Scientist: The target is ribose-5-phosphate isomerase B, with this sequence: MKVALGSDHGGFELKESIKAHLLEKGVEVVDYGTYDKSSVDYPAFALKAAIAVSRGECERGILVCSTGIGISIAANKVKGIRAALCHDLLSARLTREHNDTNVLTLGAFIVGKELAFAIVDTWLETPFSNEERHQRRIDAITEIEKEYLK

The starting minibinder is: SRLYYRMLNEIYRIRRENGIPRPSREQKQFEREAYELGITSEAQAERAVRAARALVENGGTPAALEEAIRILRQ

This is the structural model for those sequences.
Amino acid sequence: MKVALGSDHGGFELKESIKAHLLEKGVEVVDYGTYDKSSVDYPAFALKAAIAVSRGECERGILVCSTGIGISIAANKVKGIRAALCHDLLSARLTREHNDTNVLTLGAFIVGKELAFAIVDTWLETPFSNEERHQRRIDAITEIEKEYLK
Amino acid sequence: SRLYYRMLNEIYRIRRENGIPRPSREQKQFEREAYELGITSEAQAERAVRAARALVENGGTPAALEEAIRILRQ
């Protein structure tokens, strides 16, 4: 499983910690930046990771900014992306089981390193439930995208 | 664990190499079965990778899924 990483400057240090954590666990990682703490517009770097997931170059993406909210909104504009902001283990598990999410977003102001690692591990390890009711609801979201998003 | 992620790396690599970057319904069900089984040994991980390869090679059908689950649980 190949994981795309992205952040803005506010999420840079946490993204680097997550990268090290994943590499130690043997996860295949591609880092799309940012590459330092310099101020950059997060859509330019963070969305490269979401685009890699959209194209099937990576199976998952993890995006970090200050709150995780803005980067979640931006990632969800990319075709085929289901991004979830998760700041606890229950949301990380349920968004995988119920929503088959392919991008996780985190806020570096909100979670410390150890909680972030637990959220990431839970989210990466939890498979989709494969229940018909959840698939039906995901398919309905796909129909919304086809109808209303260009 | 490193073992679990190495197993997942191989399963997804097999899919990508076969033009399946996004898992089918049957492949998602296989992942659920492997997760629920609990992979804690090299032998289990090797069976899971063989089972995932068989699922791809046998066309990802419901019958291919049944065979893959049989291999997984050996």
């Amino acid at each position: 499983m190949k994981v795309a990483l992205g952040s803005d400057h506010g999420g840079f240090e946490l993204k680097e910690s997550i990268k090290a954590h994943l590499l130690e666990k043997g996860v295949e990682v591609v880092d799309y930046g940012t590459y330092d703490k310099s101020s950059v517009d997060y859509p330019a770097f963070a969305l490269k990771a979401a685009i890699a997931v959209s194209r099937g170059e990576c199976e998952r993406g993890i995006l970090v900014c200050s709150t995780g909210i803005g980067i979640s909104i931006a990632a969800n504009k990319v075709k085929g992306i289901r991004a979830a902001l998760c700041h606890d283990l229950l949301s990380a598990r349920l968004t995988r089981e119920h929503n088959d999410t392919n991008v996780l977003t985190l806020g570096a102001f909100i979670v410390g390193k150890e909680l972030a690692f637990a959220i990431v591990d839970t989210w990466l390890e939890t498979p989709f439930s494969n229940e018909e009711r959840h698939q039906r609801r995901i398919d309905a979201i796909t129909e919304i995208e086809k109808e209303y998003l260009k | 664990s490193r073992l679990y992620y190495r197993m997942l790396n191989e399963i997804y690599r097999i899919r990508r190499e076969n033009g399946i970057p996004r898992p089918s319904r049957e492949q998602k069900q296989f992942e659920r079965e492997a997760y629920e089984l609990g992979i804690t040994s090299e032998a289990q991980a090797e069976r899971a990778v063989r089972a995932a390869r068989a699922l791809v090679e046998n066309g990802g059908t419901p019958a291919a899924l049944e065979e893959a689950i049989r291999i997984l649980r050996q």

Colleague: All the structures and binding effects we discuss are computed predictions, and none is measured.

Scientist: What does R to D at position 16 do? That arginine, in the binder's first helix, forms salt bridges with target E28 and E59, though it also lies near the positive target K2.

Colleague: The substitution is predicted to be deleterious. D16 makes no lasting contact, and binder R15 pairs with target E59 instead. An acidic side chain probably suits these glutamates poorly.

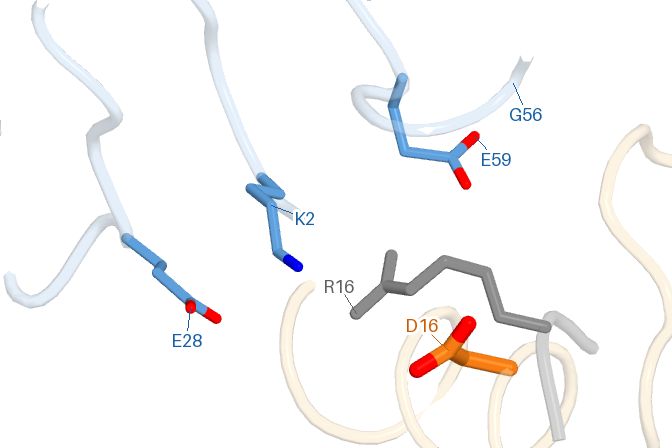
R to D at binder position 16 beside target K2, E28 and E59, with the old side chain gray, the new one orange and target residues blue. Only one of the repeated predictions is pictured each time, with dashes for its possible hydrogen bonds; the text goes by what most predictions agree on, which may be fewer bonds.

Scientist: What about N to K at position 9? In the same helix, N9 hydrogen-bonds to the backbone of target M1 and G26 and rests against target E28.

Colleague: Predicted affinity falls sharply. K9 only grazes target M1 and G26, and binder R2 stops leaning on target K25. A long, charged side chain may not fit so near the target's backbone.

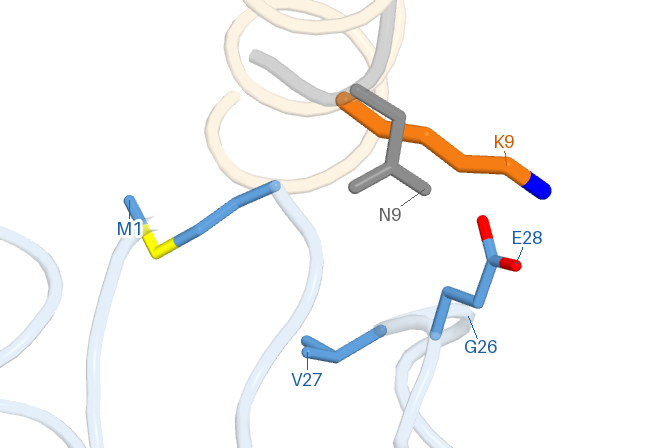
N to K at binder position 9, with target M1, G26 and E28.

Scientist: And R to I at position 2? At the start of that helix, R2 hydrogen-bonds to the backbone of target E24 and lies against target K25.

Colleague: That is predicted to be neutral, and the parent sequence stays. I2 has no persistent contact. Binder Y5 picks up target D121, while binder R16 loses its salt bridge to target E28. The arginine's contacts at position 2 seem dispensable.

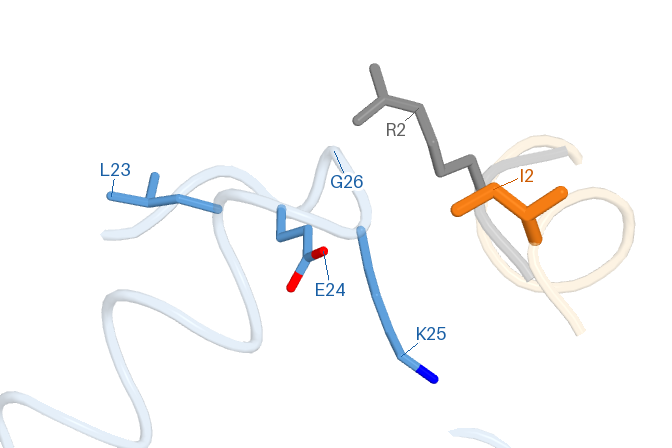
R to I at binder position 2, with target E24, K25 and G26.

Scientist: How does R to W at position 22 fare? From the loop after the first helix, R22 donates a hydrogen bond to the backbone of target S54.

Colleague: It is predicted to be harmful. W22 settles against target S54 and G80 without that bond, and the backbone of binder R25 loses its hydrogen bond to target N130. The polar link may hold the loop in place better than a ring does.

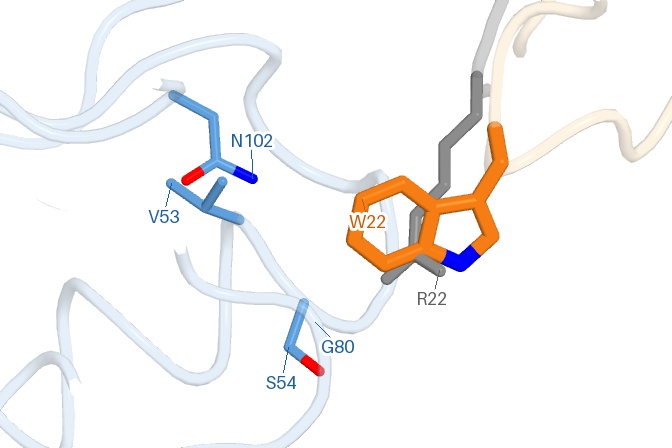
R to W at binder position 22, with target S54 and G80.

Scientist: Take L to N at position 8, where the leucine in the first helix sits against target M1.

Colleague: Predicted affinity drops. N8 hardly reaches the methionine. Elsewhere, binder Y5 gains target D121, binder R2 loses its contact with target K25, and the backbone hydrogen bond to target N130 passes from binder R25 to K28. A small polar amide is probably a poorer partner for methionine than leucine is.

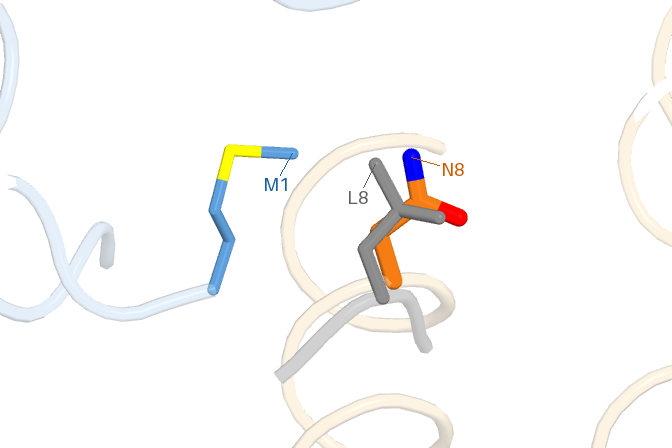
L to N at binder position 8, with target M1.

Scientist: What happens with Y to R at position 12? This tyrosine, one turn further along, lies against target M1 and E59.

Colleague: The variant is predicted to be strongly deleterious, and no reliable bound arrangement emerges. Arginine might seem a natural partner for target E59, but the tyrosine's ring may matter more. There are no trustworthy new contacts to check that against.

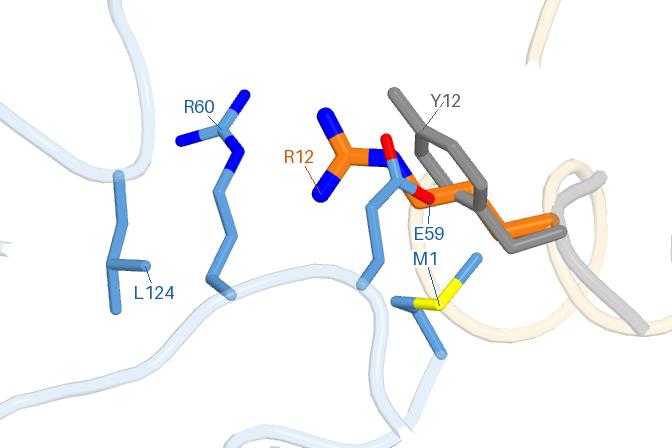
Y to R at binder position 12, with target M1, E59 and R60.

Scientist: In the binder's second helix, K28 forms a salt bridge with target D100. What does K to S at position 28 do?

Colleague: Predicted affinity falls steeply. S28 merely brushes target N130. Binder R22 takes over the pairing with target D100 and gives up its bond to target S54, while binder R2 and R25 lose their hydrogen bonds to target E24 and N130. The lysine's charge and reach probably help position the whole binder.

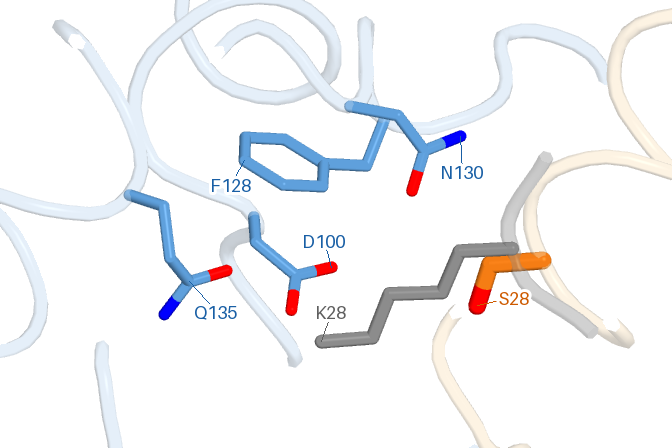
K to S at binder position 28, with target D100 and N130.

Scientist: How about R to L at position 16, replacing the arginine that pairs with target E28 and E59?

Colleague: Leucine is predicted to be harmful, and it finds no stable partner. Binder R15 pairs with target E59, and binder Y5 and Y12 gain target D121 and K2 respectively, but binder R25 loses its bond to target N130. Since both acidic and nonpolar replacements fare worse, the positive charge probably matters here.

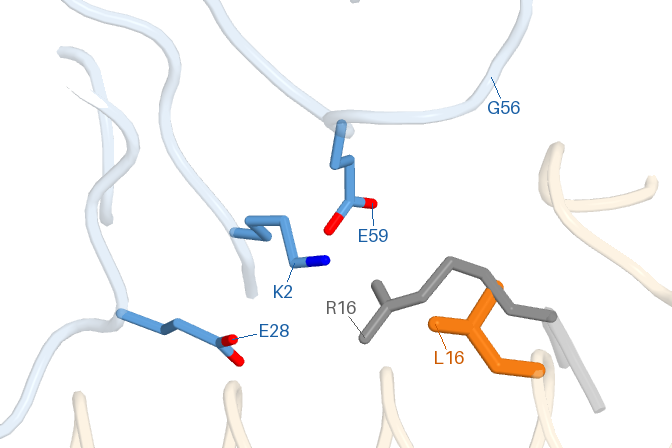
R to L at binder position 16, with target K2, E28 and E59.

Scientist: And N to G at position 9? The asparagine bonds to the backbone of target M1 and G26 and touches target E28.

Colleague: This substitution is predicted to be beneficial, so G9 enters the parent sequence. Glycine makes only a glancing contact with target M1, while binder Y5 now lies against target D121 and hydrogen-bonds to it rather than to E125. Given the lysine result, space may be tight here, and removing the side chain may let the helix settle better.

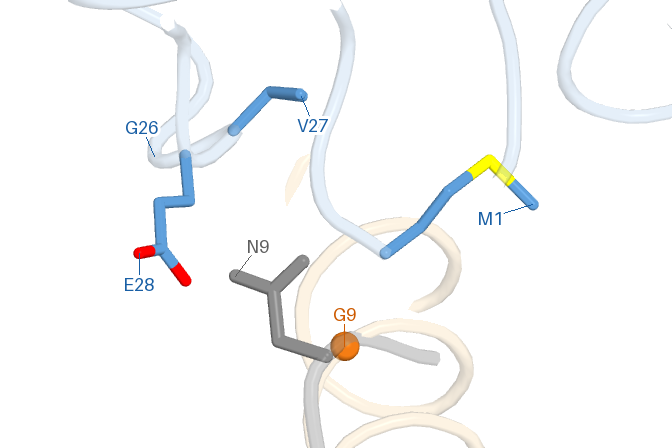
N to G at binder position 9, with target M1, G26 and E28.

Scientist: On that parent, what does R to W at position 2 do? R2 still bonds to the backbone of target E24 and leans on target K25.

Colleague: Predicted affinity declines. W2 keeps the contact with target K25 but not the bond to E24, and binder S1 loses a backbone hydrogen bond that it makes to target E125 in this parent. Isoleucine was tolerated, so the likelier problem is a bulky ring displacing the binder's tip.

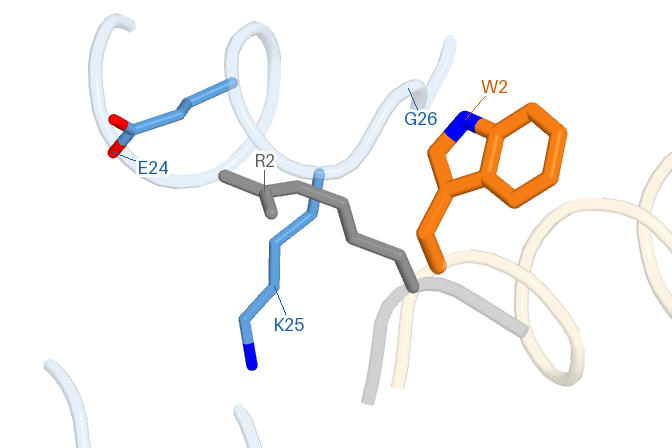
R to W at binder position 2, with target E24 and K25.

Scientist: What about R to D at position 32? From the second helix, R32 forms a salt bridge with target E97, hydrogen-bonds to the backbone of target P127 and lies along P127 and S129.

Colleague: It is predicted to be very harmful, leaving no dependable model of the complex. Aspartate would bring a negative charge toward target E97 and cover much less of the loop around P127. Either could contribute.

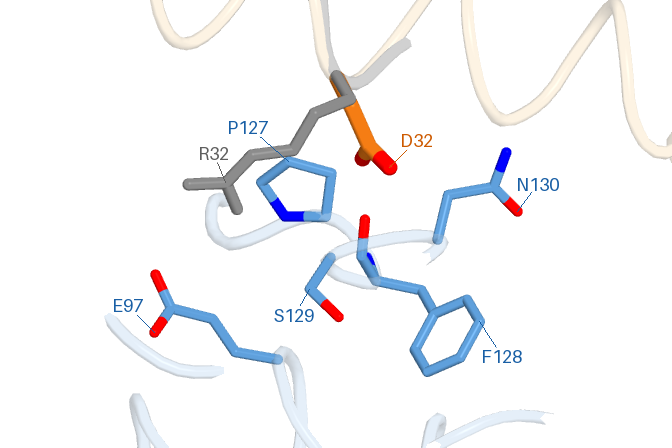
R to D at binder position 32, with the variant overlaid on the parent's pose beside target E97, P127 and S129.

Scientist: Consider R to F at position 2, again replacing the arginine that meets target E24 and K25.

Colleague: Phenylalanine is predicted to be deleterious. F2 rests on target K25 and G26, but binder S1 loses its bond to target E125, and binder Y5 comes away from target D121. As with tryptophan, an aromatic ring appears to unsettle neighbouring contacts.

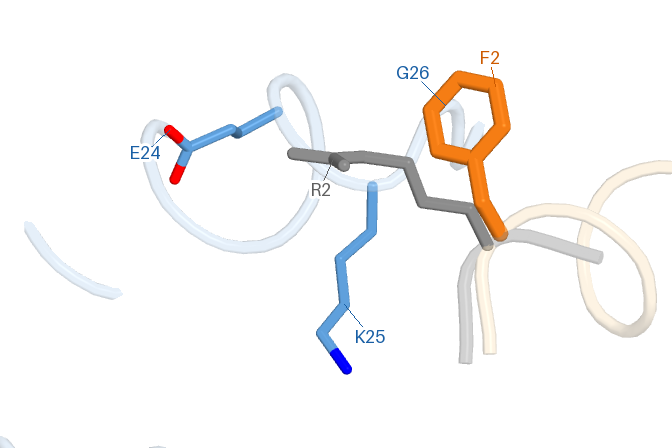
R to F at binder position 2, with target E24, K25 and G26.

Scientist: What does Y to Q at position 5 do? This first-helix tyrosine nestles among target K25, V27, D121, L124 and E125, and hydrogen-bonds to D121.

Colleague: Predicted affinity goes down. Q5 touches only target E125, to which it hydrogen-bonds. A polar bond apparently cannot replace a ring that covers the nonpolar target V27 and L124.

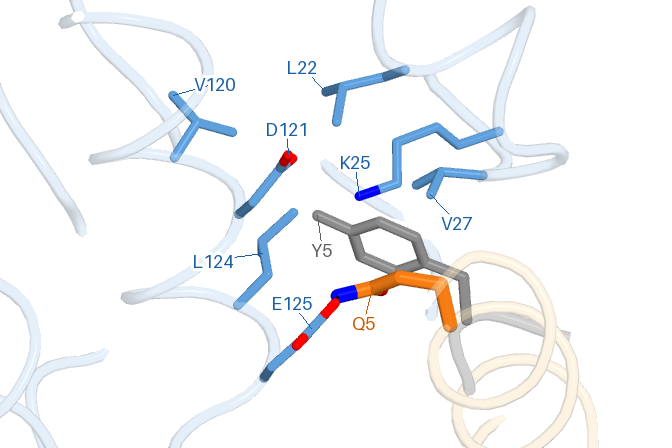
Y to Q at binder position 5, with target K25, V27, D121, L124 and E125.

Scientist: And Y to W at position 12, where the tyrosine rests on target M1 and E59?

Colleague: The variant is predicted to be harmful. W12 keeps those partners and adds target R60, so the contacts alone don't explain the loss. Tyrosine's size and shape may simply fit better.

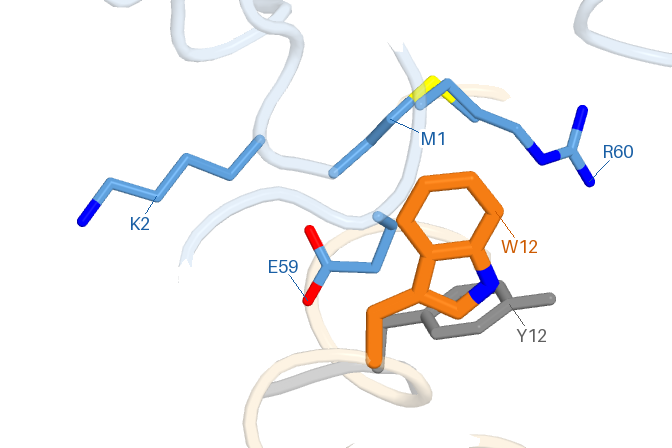
Y to W at binder position 12, with target M1, E59 and R60.

Scientist: What about Y to R at position 12 with G9 now in place? The tyrosine's partners are still target M1 and E59.

Colleague: Predicted affinity again falls sharply, with no credible bound arrangement. Arginine fares badly on both parents, which suggests that this site needs a suitably sized ring more than a charge to match target E59.

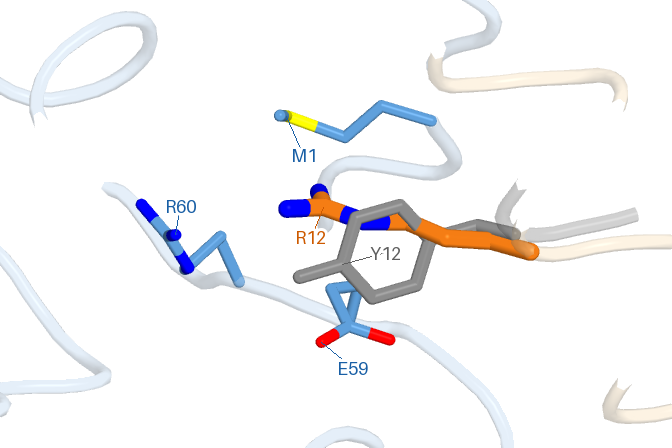
Y to R at binder position 12 in the G9 parent, with target M1, E59 and R60.

Scientist: How does R to W at position 32 fare? The arginine pairs with target E97, bonds to the backbone of target P127 and lies along P127 and S129.

Colleague: Predicted affinity rises, and W32 joins G9 in the parent sequence. The salt bridge and hydrogen bond go, but the ring spreads over target E97, P127, F128 and S129, and binder Y35 gains target T126. Taken with the aspartate result, this suggests that covering the loop matters more than carrying a positive charge.

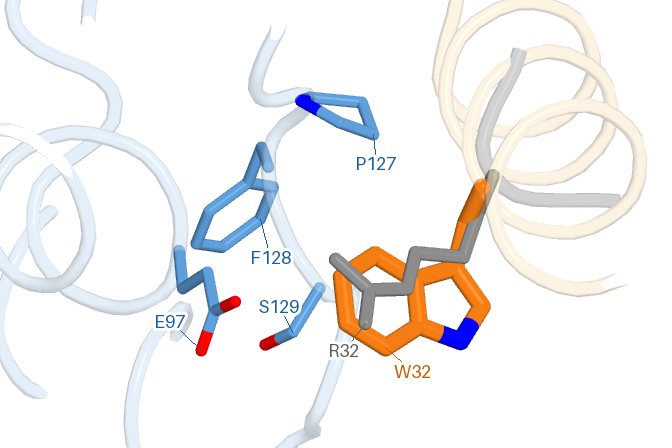
R to W at binder position 32, with target E97, P127, F128 and S129.

Scientist: And Y to R at position 35? One turn along the second helix, that tyrosine lies against target T126 and P127.

Colleague: That is predicted to be strongly deleterious. R35 keeps target P127 but loses T126 and forms no salt bridge. Aromatic rings often stack well on proline, and a flexible, charged chain is probably a poor substitute.

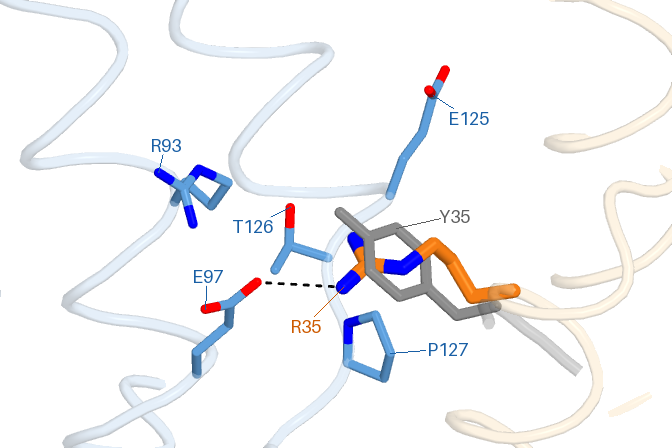
Y to R at binder position 35, with target T126 and P127.

Scientist: Which design comes out best overall?

Colleague: The one combining N to G at position 9 with R to W at position 32. It is predicted to bind better than the starting design, with a confidently modelled interface. Its sequence is: SRLYYRMLGEIYRIRRENGIPRPSREQKQFEWEAYELGITSEAQAERAVRAARALVENGGTPAALEEAIRILRQ

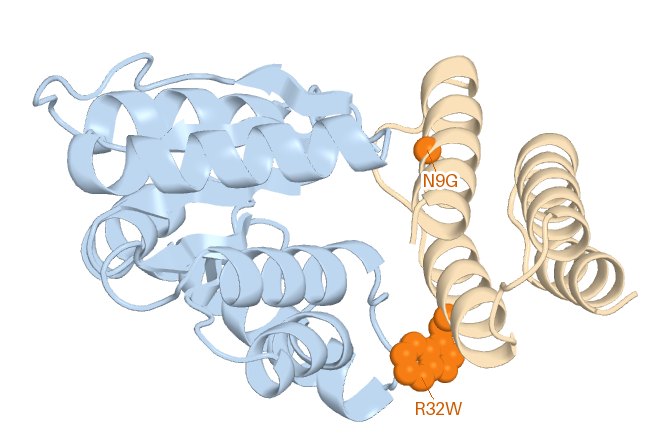
The whole final complex, with the target pale blue, the binder pale orange and the residues that differ from the start as orange spheres.

Scientist: So what does this target want from a binder?

Colleague: The predictions favor well-fitted aromatic rings on both helices. On the first, binder Y5 covers the patch around target V27 and L124, and binder Y12 lies on target M1 and E59. Between them, leucine is preferred to asparagine at position 8, and glycine to asparagine or lysine at position 9. On the second helix, binder W32 and Y35 cover the target loop from T126 to S129.

They also favor keeping binder K28 for target D100, binder R16 for target E59 and binder R22 for the backbone of target S54. Binder Y4 touches target E125, and binder R25 and Q29 bond to target N130, but no variant tests those positions.

The substitutions to avoid, by these predictions, are arginine at binder positions 12 and 35, aspartate at 16 and 32, leucine at 16, glutamine at 5 and serine at 28. Large rings help only where they fit: the predictions disfavor tryptophan at positions 2, 12 and 22, and phenylalanine at 2.